Mutating a nanobody against a RelE/ParE family toxin

The starting design was a 119-residue nanobody set against the helical surface of a type II toxin-antitoxin system RelE/ParE family toxin from Pseudonocardiaceae. All structures and binding changes here came from computation, and none was measured.

Target sequence: MRQPIWRYYEAPGGGQTAAREIAKELGGDVRLVAKLAGLQDRITSGETLPRDCTPLGDGLVEARLSVQRNEWRLFYAVREDGLVLLALCFAAKKSQTIPRMIKQARKRLAEWDRRV

Starting nanobody: EVQLVESGGGVVQPGGSLRLSCAASGSISRGYVMAWYRQAPGKQRELVALIRPDGFTISADSVKGRFTISRVNAKDTVYLQMNSLRPEDTALYYCYMAYVRGDRDFGYWGQGTLVTVSS

Computed backbone of the complex, before any changes:
């Protein structure tokens, strides 16, 4: 019934954060930020488009943002019985390989899951 | 369409504070991003801060720690709390709304509200 809410991964002690990665990659370009927000809204409402998302198992999902010649990936996980969409990492495809992003997302998700 | 009305601008001494408001009305879509831009004379318009529907914000380095953007979704209103104002913050401040519906991007500008920081 309730729509899930987005939360953004922060390492203990305030290190590497998904929100900081988004700010770095999109540079405060409001139109690009709005496109990402639109993707996140479609995920929240269950109205994803065919190329928006690929499930990766164990609740981890790869979401794609493509604008002109630029591509980014948002890796997120569904948690708290579907009430939370946890943004784990965000990177430009040209800056990191997909396997490396997945490895980082899984590492961050494991750390988050150990919190009580 | 969407109309944006800014208010709260004025003249203030260095070190002072102002709170800007931007109220949106009209055919407003869900999931919009709200932003404040500013333009000083002879300069290009620059992003000051933005806020997403989920409360995530991005601010320009020049205003971090001094300006706070916030929103009240029930009122379709965004605020910019400006503290520790400096003469270089003098500018015309504009509200901007952006959203995506389907494949289409939408963007709307307000008329601006003037902020003057002078001794």
């Amino acid at each position: 019934m309730r729509q899930p809410i987005w939360r953004y991964y922060e390492a203990p002690g305030g290190g590497q954060t998904a929100a900081r990665e988004i700010a770095k990659e999109l540079g405060g370009d409001v139109r690009l930020v709005a496109k990402l927000a639109g993707l996140q809204d479609r995920i929240t409402s269950g109205e994803t488009l065919p190329r928006d998302c690929t499930p990766l198992g164990d609740g981890l999902v790869e979401a794609r943002l493509s604008v002109q010649r630029n591509e980014w990936r948002l890796f997120y996980a569904v948690r708290e019985d579907g009430l939370v969409l946890l943004a784990l990492c965000f990177a430009a495809k040209k800056s990191q390989t997909i396997p490396r992003m997945i490895k980082q997302a899984r590492k961050r998700l494991a750390e988050w899951d150990r919190r009580v | 369409e969407v109309q944006l009305v800014e208010s709260g601008g004025g003249v203030v001494q260095p070190g002072g504070s102002l709170r800007l408001s931007c109220a949106a009305s009209g055919s407003i879509s869900r999931g919009y991003v709200m932003a404040w831009y500013r333009q000083a004379p002879g300069k290009q318009r620059e992003l000051v801060a933005l806020i997403r529907p989920d409360g995530f914000t991005i601010s320009a380095d020049s205003v971090k720690g001094r300006f706070t953007i916030s929103r009240v979704n029930a009122k379709d209103t965004v605020y910019l709390q400006m503290n520790s104002l400096r003469p270089e913050d003098t500018a015309l401040y504009y509200c901007y709304m952006a959203y995506v519906r389907g494949d289409r991007d939408f963007g709307y500008w307000g008329q601006g509200t003037l902020v003057t920081v002078s001794s």

Numbering runs sequentially along each chain, with no antibody scheme applied. The nanobody's Ala35, Tyr37, Leu47, Leu50 and Tyr96 gathered around target Val30, while its Val33 lay against target Val33 and Ala34. In CDR2, Arg52 and Asp54 reached target Tyr8, and Phe56 and Ile58 covered target Ala19, Ile22 and Ala23. Salt bridges joined nanobody Arg30 to target Asp41 and nanobody Asp105 to target Lys35. Each candidate carried mutations in the nanobody and was compared with the baseline, the best design up to that point.

1. V33L/F56M changed CDR1's Val33, which touched target Val33 and Ala34, and CDR2's Phe56, which touched target Ala19 and Ile22. The candidate underperformed in silico and was dropped. Leu33 kept only target Val33, Met56 turned to target Tyr8, and the pose shifted, taking nanobody Ala35, Leu47 and Leu50 off target Val30. Loosening that hydrophobic cluster probably explained the loss.

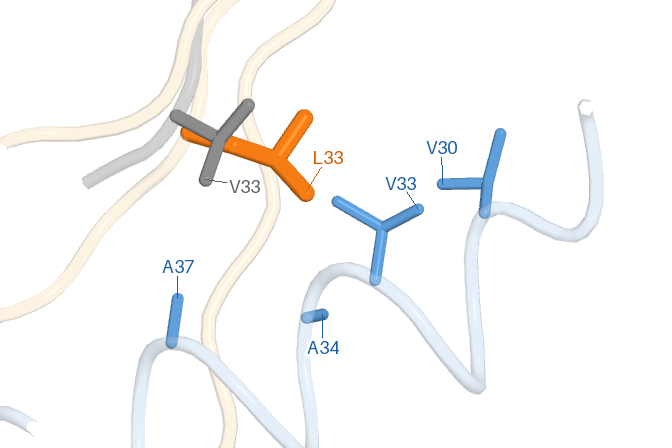
V33L beside target Val30, Val33, Ala34 and Ala37, with the old side chain gray, the new one orange and target residues blue. In every panel, a dashed line is a polar contact in that particular model; the text goes by what most predictions agree on, which may be fewer bonds.

2. In R52E/Y96E/V100W, Arg52 had hydrogen-bonded to target Tyr8 and Gln40 while lying across target Val33 and Ala37. Tyr96 had met target Val30 and Arg31, and Val100 target Lys35. Predicted affinity decreased sharply, so the baseline stood. No reliable pose emerged, though placing two carboxylates against largely nonpolar surface was plausibly costly.

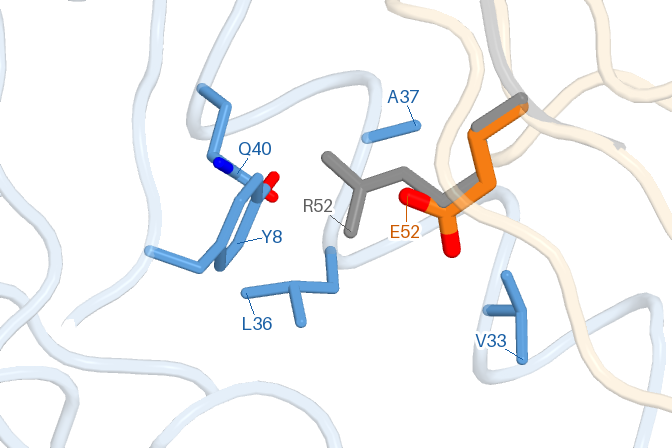
R52E, laid onto the earlier pose, with target Tyr8, Val33, Ala37 and Gln40.

3. Y32N/Y99F replaced Tyr32 in CDR1, which had no consistent target contact, and Tyr99 in CDR3, which grazed target Ala34. This was a better predicted binder and became the baseline. Asn32 and Phe99 engaged the target no more than their predecessors, although nanobody Phe56 picked up target Tyr8. The contacts offered no direct explanation, but the loops may have settled differently.

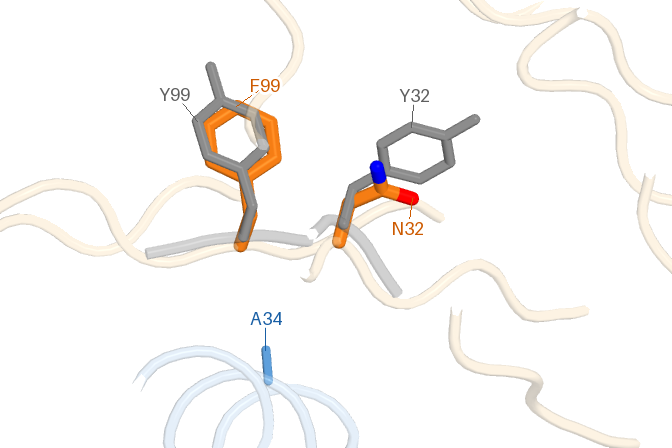
Y99F and Y32N, with target Ala34.

4. L50A/Y96F/D105I altered Leu50, against target Val30 and Val33; Tyr96, against target Val30; and Asp105, paired with target Lys35. It underperformed badly in silico and was set aside. Ala50 no longer reached the target, Phe96 stayed on target Val30, and Ile105 lay along target Arg31 and Lys35 with no charge to offer. Both the hollow left at position 50 and the missing salt bridge could have contributed.

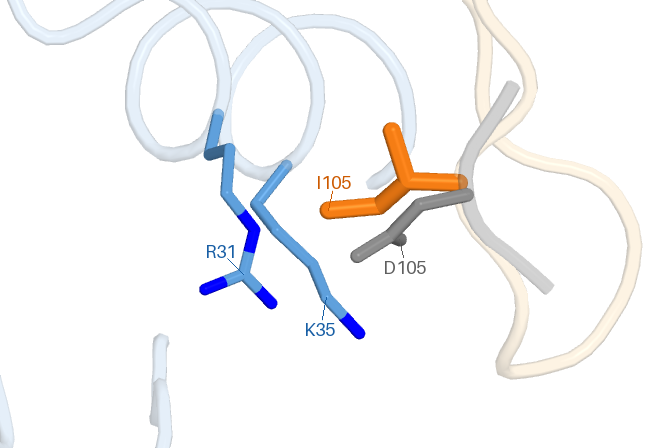
D105I with target Arg31 and Lys35.

5. F56W/I58V enlarged Phe56, then touching target Tyr8, Ala19 and Ile22, and shortened Ile58, on target Ala23. Predicted affinity decreased, and neither mutation was kept. Trp56 moved toward target Ile22, Ala23 and Val33, Val58 only brushed target Ala23, and nanobody Arg52 lost target Ala37. The indole seemed to fit poorly where phenylalanine had sat, and a new contact between nanobody Leu50 and target Gly28 did not compensate.

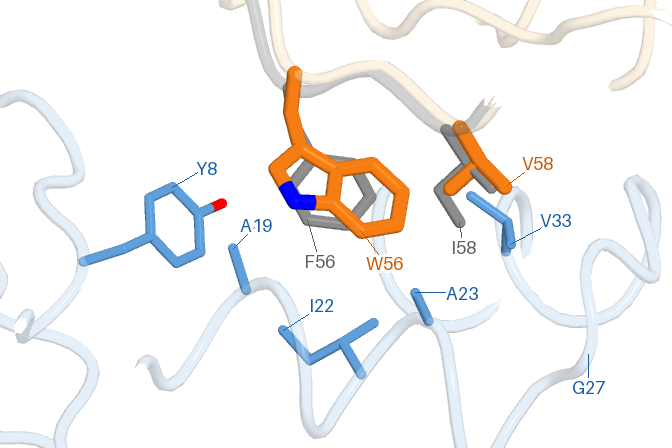
F56W and I58V with target Tyr8, Ala19, Ile22, Ala23 and Val33.

6. V33F/Y96W added bulk at Val33, which touched target Val30, Val33 and Ala34, and at Tyr96, which touched target Val30. The result was a poorer predicted binder, leaving the baseline unchanged. Phe33 reached target Val33, Leu36 and Ala37, while Trp96 spread across target Val30, Val33 and Ala34. The pose shifted, and nanobody Leu50 and Arg52 left target Val33, with Arg52 moving against target Trp6 and Tyr8. The larger rings apparently displaced packing that already fitted.

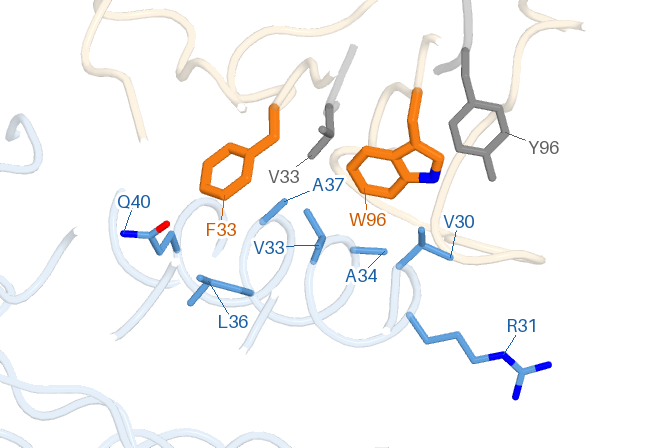
V33F and Y96W with target Val30, Val33, Ala34, Leu36 and Ala37.

7. R30S/D54L/F56L removed Arg30's salt bridge to target Asp41 and Asp54's hydrogen bond to target Tyr8, and changed Phe56 beside target Tyr8, Ala19 and Ile22. Predicted affinity fell steeply, and the candidate was discarded. The complex could not be modelled with confidence. Losing both polar anchors together may have been responsible, but the mutations could not be judged separately.

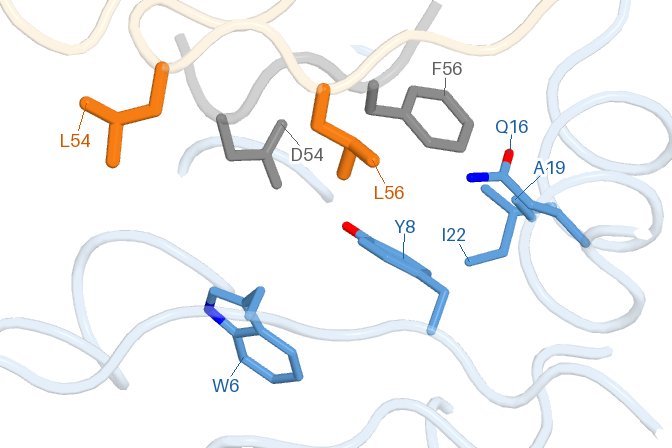
F56L and D54L with target Trp6, Tyr8, Ala19 and Ile22.

8. R52I/D54L/D105Y replaced Arg52, hydrogen-bonded to target Tyr8 and Gln40; Asp54, also bonded to target Tyr8; and Asp105, paired with target Lys35. Predicted affinity was essentially unchanged, and the baseline stayed. Ile52 touched target Ala37, Leu54 target Trp6, and Tyr105 target Arg31. Either the polar interactions had been worth little or nonpolar packing offset their loss. Leu54 was evidently tolerable in this combination.

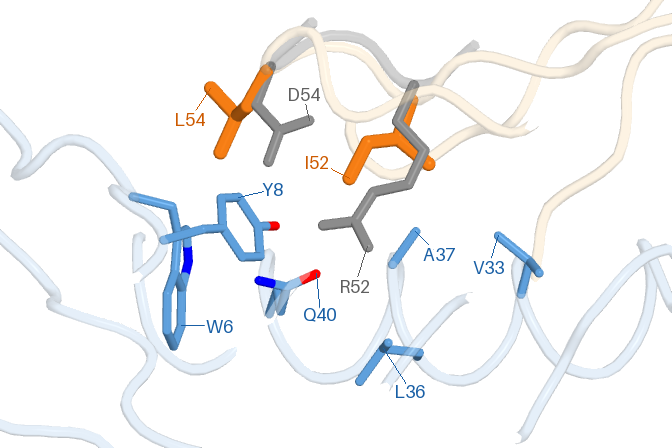
R52I and D54L with target Trp6, Tyr8, Ala37 and Gln40.

9. G31W/V33L/I58Y enlarged Gly31, just within reach of target Ala37; Val33, on target Val30, Val33 and Ala34; and Ile58, on target Ala23. This much poorer predicted binder was not retained. Trp31 found no lasting partner, Leu33 lost target Val30, and Tyr58 moved to the target's Gly27 and Gly28 loop. Although nanobody Asn32 gained target Ala37 and Phe56 gained target Ala23, the added bulk appeared to spoil a close fit.

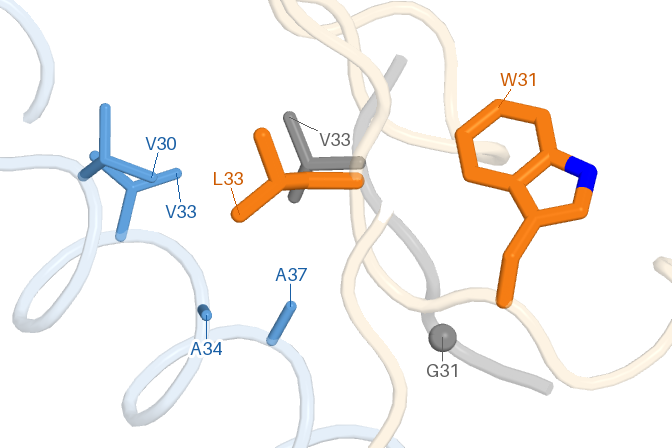
V33L and G31W with target Val30, Val33, Ala34 and Ala37.

10. R52M/R104E/F106Y changed Arg52, which bonded to target Tyr8 and Gln40 and covered target Val33 and Ala37, along with two CDR3 residues lacking regular target contacts. It strongly outperformed the baseline in silico and replaced it. Met52 lay against target Val33, Leu36 and Ala37, nanobody Asp54 gained packing with target Tyr8, and Glu104 and Tyr106 stayed clear of the target. Methionine probably suited this nonpolar patch by sparing it a partly buried charge, though the CDR3 mutations may have helped indirectly.

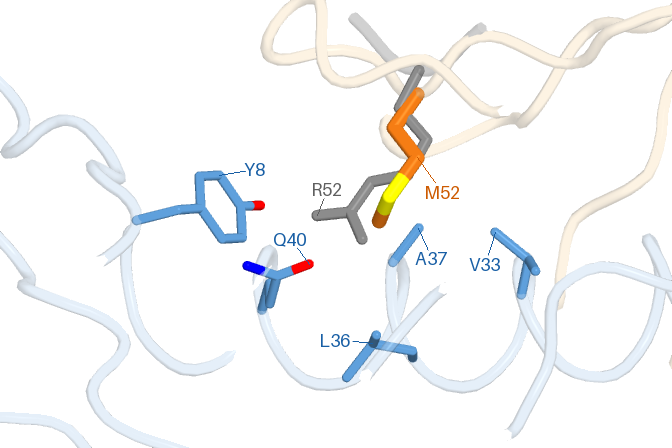
R52M with target Tyr8, Val33, Leu36, Ala37 and Gln40.

11. G31F/L50R/Y96P involved Gly31, skimming target Ala37 and Gly38; Leu50, against target Val30 and Val33; and Tyr96, against target Val30. A large decrease in predicted affinity ruled it out. There was no dependable pose to inspect. Arginine would have brought charge into the hydrophobic cluster, and proline could have distorted the strand leading into CDR3.

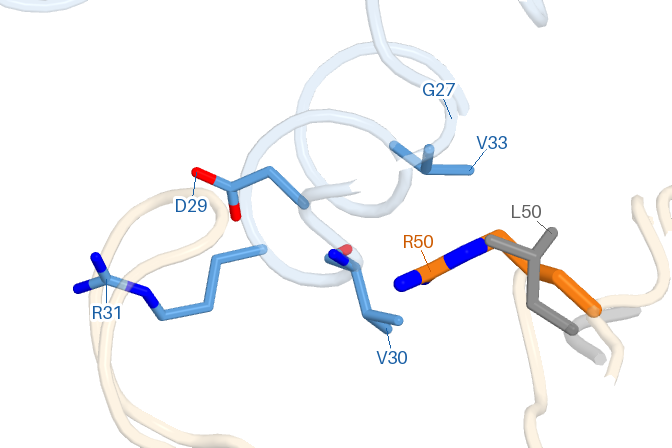
L50R, laid onto the earlier pose, with target Val30, Arg31 and Val33.

12. M52R/I58A restored arginine in place of Met52, on target Val33, Leu36 and Ala37, and trimmed Ile58, on target Ala23 and Gly27. The candidate underperformed heavily in silico and was rejected. Arg52 regained its hydrogen bonds to target Tyr8 and Gln40 but lacked the target Leu36 contact, and Ala58 kept only target Ala23. Nanobody Ala35 left target Val30, while Arg30 lost its packing with target Asp41 and a hydrogen bond to target Ser45. This fitted a nonpolar preference at position 52, although the truncation at 58 could have shared the blame.

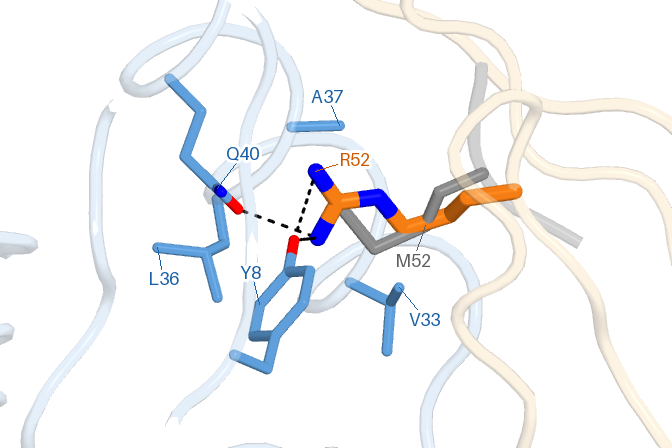
M52R with target Tyr8, Val33, Leu36, Ala37 and Gln40.

13. M52L/F56L put leucines in place of Met52, on target Val33, Leu36 and Ala37, and Phe56, on target Tyr8, Ala19 and Ile22. Predicted affinity increased, making this the new baseline. Leu52 touched only target Val33, while Leu56 kept all of phenylalanine's partners. Broader contact therefore did not explain the gain, and the compact side chains may simply have fitted more comfortably. Leu56 had also appeared in candidate 7, so its companions evidently mattered.

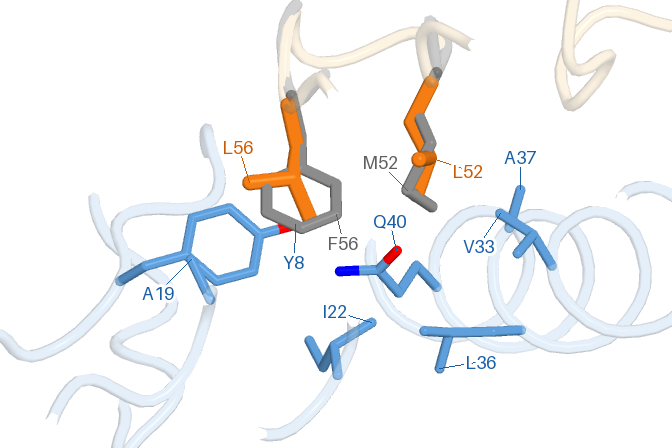
F56L and M52L with target Tyr8, Ala19, Ile22, Val33, Leu36 and Ala37.

14. P53Y/D54T changed Pro53, against target Ala37, and Asp54, which touched target Trp6 and hydrogen-bonded to target Tyr8. It performed about the same in silico and was not adopted. Thr54 preserved aspartate's contacts. Tyr53 covered target Ala37, Gln40 and Asp41, hydrogen-bonding to the backbone of the latter two and to target Thr44, and nanobody Arg30 gained a bond to target Gln3. The cost of shedding water or losing proline's rigidity may have cancelled these additions.

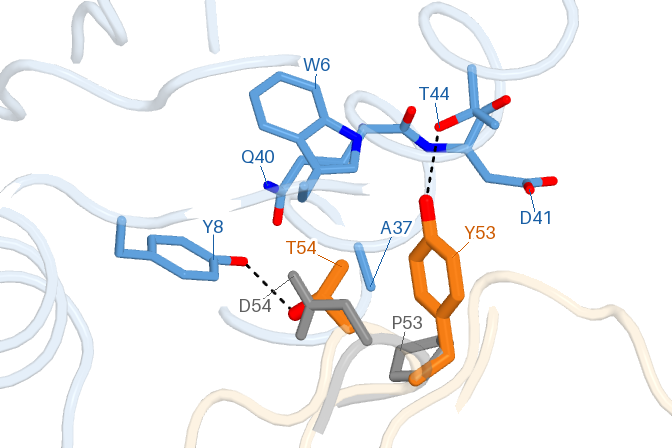
P53Y and D54T with target Trp6, Tyr8, Ala37, Gln40, Asp41 and Thr44.

15. D105E/Y106H/G107T altered CDR3, where Asp105 paired with target Lys35 and the next two residues grazed target Arg31. The candidate was neither a better nor a poorer predicted binder, so the baseline remained. Glu105 moved the salt bridge to target Arg31, Thr107 leaned against that arginine, and His106 lost contact. One basic partner seemed about as useful as the other.

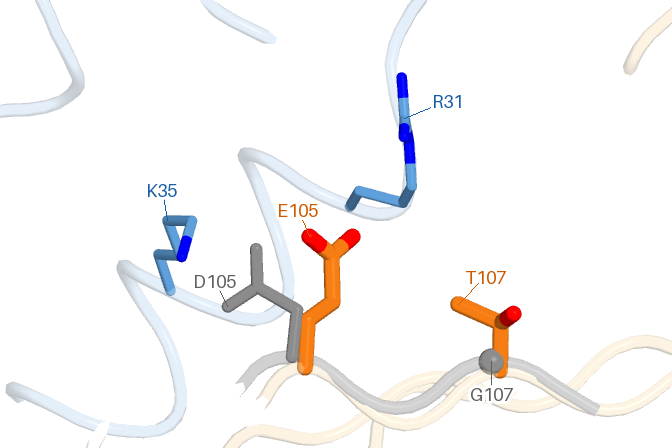
D105E and G107T with target Arg31 and Lys35.

16. L56N/I58Q substituted amides for Leu56, on target Tyr8, Ala19 and Ile22, and Ile58, on target Ala23 and Gly27. Predicted affinity decreased greatly, and both were abandoned. The nanobody's placement became uncertain, probably because this mostly nonpolar surface offered the amides little to replace their hydrogen bonds with water.

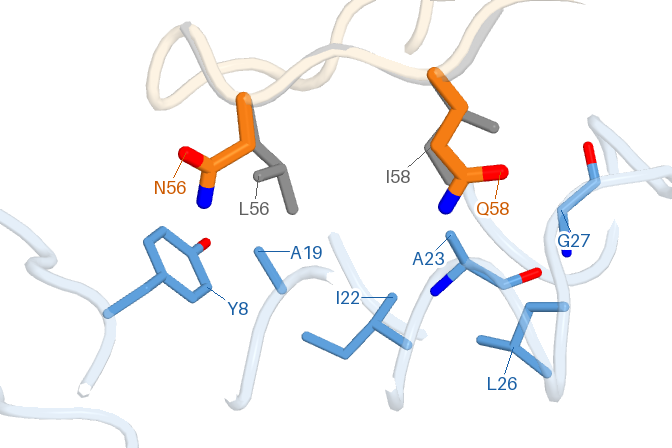
L56N and I58Q, laid onto the earlier pose, with target Tyr8, Ala19, Ile22, Ala23 and Gly27.

17. L56F/A98V/F99S changed Leu56, against target Tyr8, Ala19 and Ile22, plus Ala98 and Phe99, both lightly touching target Ala34, with Ala98 also near target Val30. It was a poorer predicted binder and went no further. Phe56 kept the same partners, Val98 pressed against target Ala34, and Ser99 lost contact. Nanobody Ala35 left target Val30 and Asp54 left target Trp6, suggesting a subtly disturbed fit that could have originated in either loop.

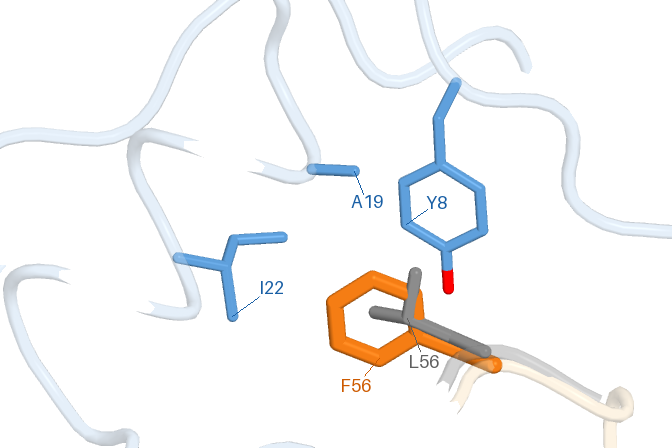
L56F with target Tyr8, Ala19 and Ile22.

18. G31Q/L50M/Y96F replaced Gly31, close to target Ala34, Ala37, Gly38 and Asp41; Leu50, on target Val30 and Val33; and Tyr96, which touched target Val30 and hydrogen-bonded to target Arg31. It underperformed severely in silico, and the baseline held. No trustworthy pose was obtained. Two mutations were conservative, but glutamine may have crowded the target helix, and phenylalanine lacked the hydroxyl for bonding to target Arg31.

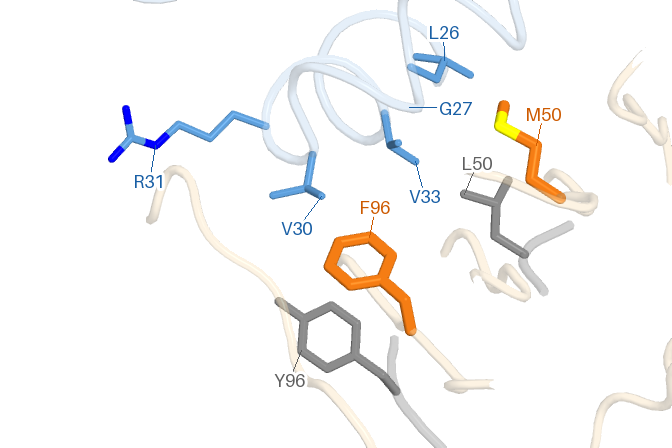
L50M and Y96F with target Val30, Arg31 and Val33.

19. L56Q/Y96E made polar substitutions at Leu56, on target Tyr8, Ala19 and Ile22, and Tyr96, on target Val30 and Arg31. Predicted affinity decreased, and the baseline was kept. Gln56 retained only target Tyr8, and Glu96 touched target Val30 without pairing with target Arg31. Nanobody Ala35 and Tyr37 lost their packing with target Val30, and Arg30 lost its salt bridge. New hydrogen bonds from framework Tyr37 and Arg45 to the target backbone apparently could not make up for these losses.

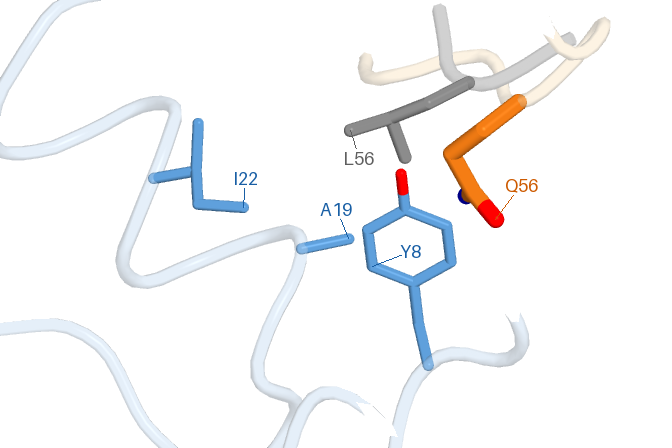
L56Q with target Tyr8, Ala19 and Ile22.

The best design overall was candidate 13, carrying Y32N/R52L/F56L/Y99F/R104E/F106Y relative to the start. It was a far better predicted binder than the starting nanobody, with a confidently modelled interface.

Final nanobody: EVQLVESGGGVVQPGGSLRLSCAASGSISRGNVMAWYRQAPGKQRELVALILPDGLTISADSVKGRFTISRVNAKDTVYLQMNSLRPEDTALYYCYMAFVRGDEDYGYWGQGTLVTVSS

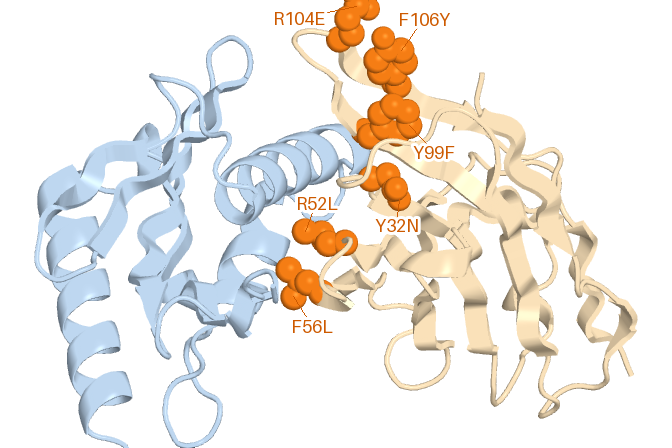
The whole final complex, with the target pale blue, the nanobody pale orange and side chains that differ from the start as orange spheres.

Because mutations always came in groups, the preferences at individual positions remain inferences. The predictions favored a snug hydrophobic cluster around target Val30 and Val33, built from nanobody Val33, Ala35, Tyr37, Leu47, Leu50 and Tyr96. Every candidate that changed position 33, 50 or 96 fared worse, as did those that gave Gly31 a side chain. In CDR2 they favored leucine or methionine at 52 over arginine, leucine at 56 against target Tyr8, Ala19 and Ile22, and isoleucine at 58 against target Ala23.

The polar edges looked more forgiving. The favored design kept nanobody Arg30 paired with target Asp41, Asp54 bonded to target Tyr8 and Asp105 paired with target Lys35, but positions 54 and 105 accepted alternatives in some combinations. The predictions argued against extra bulk in the central cluster, truncation at 50 or 58, and charged or amide side chains over the nonpolar patches. They favored medium-sized hydrophobic side chains that preserved the pose, while additional hydrogen bonds brought no evident gain.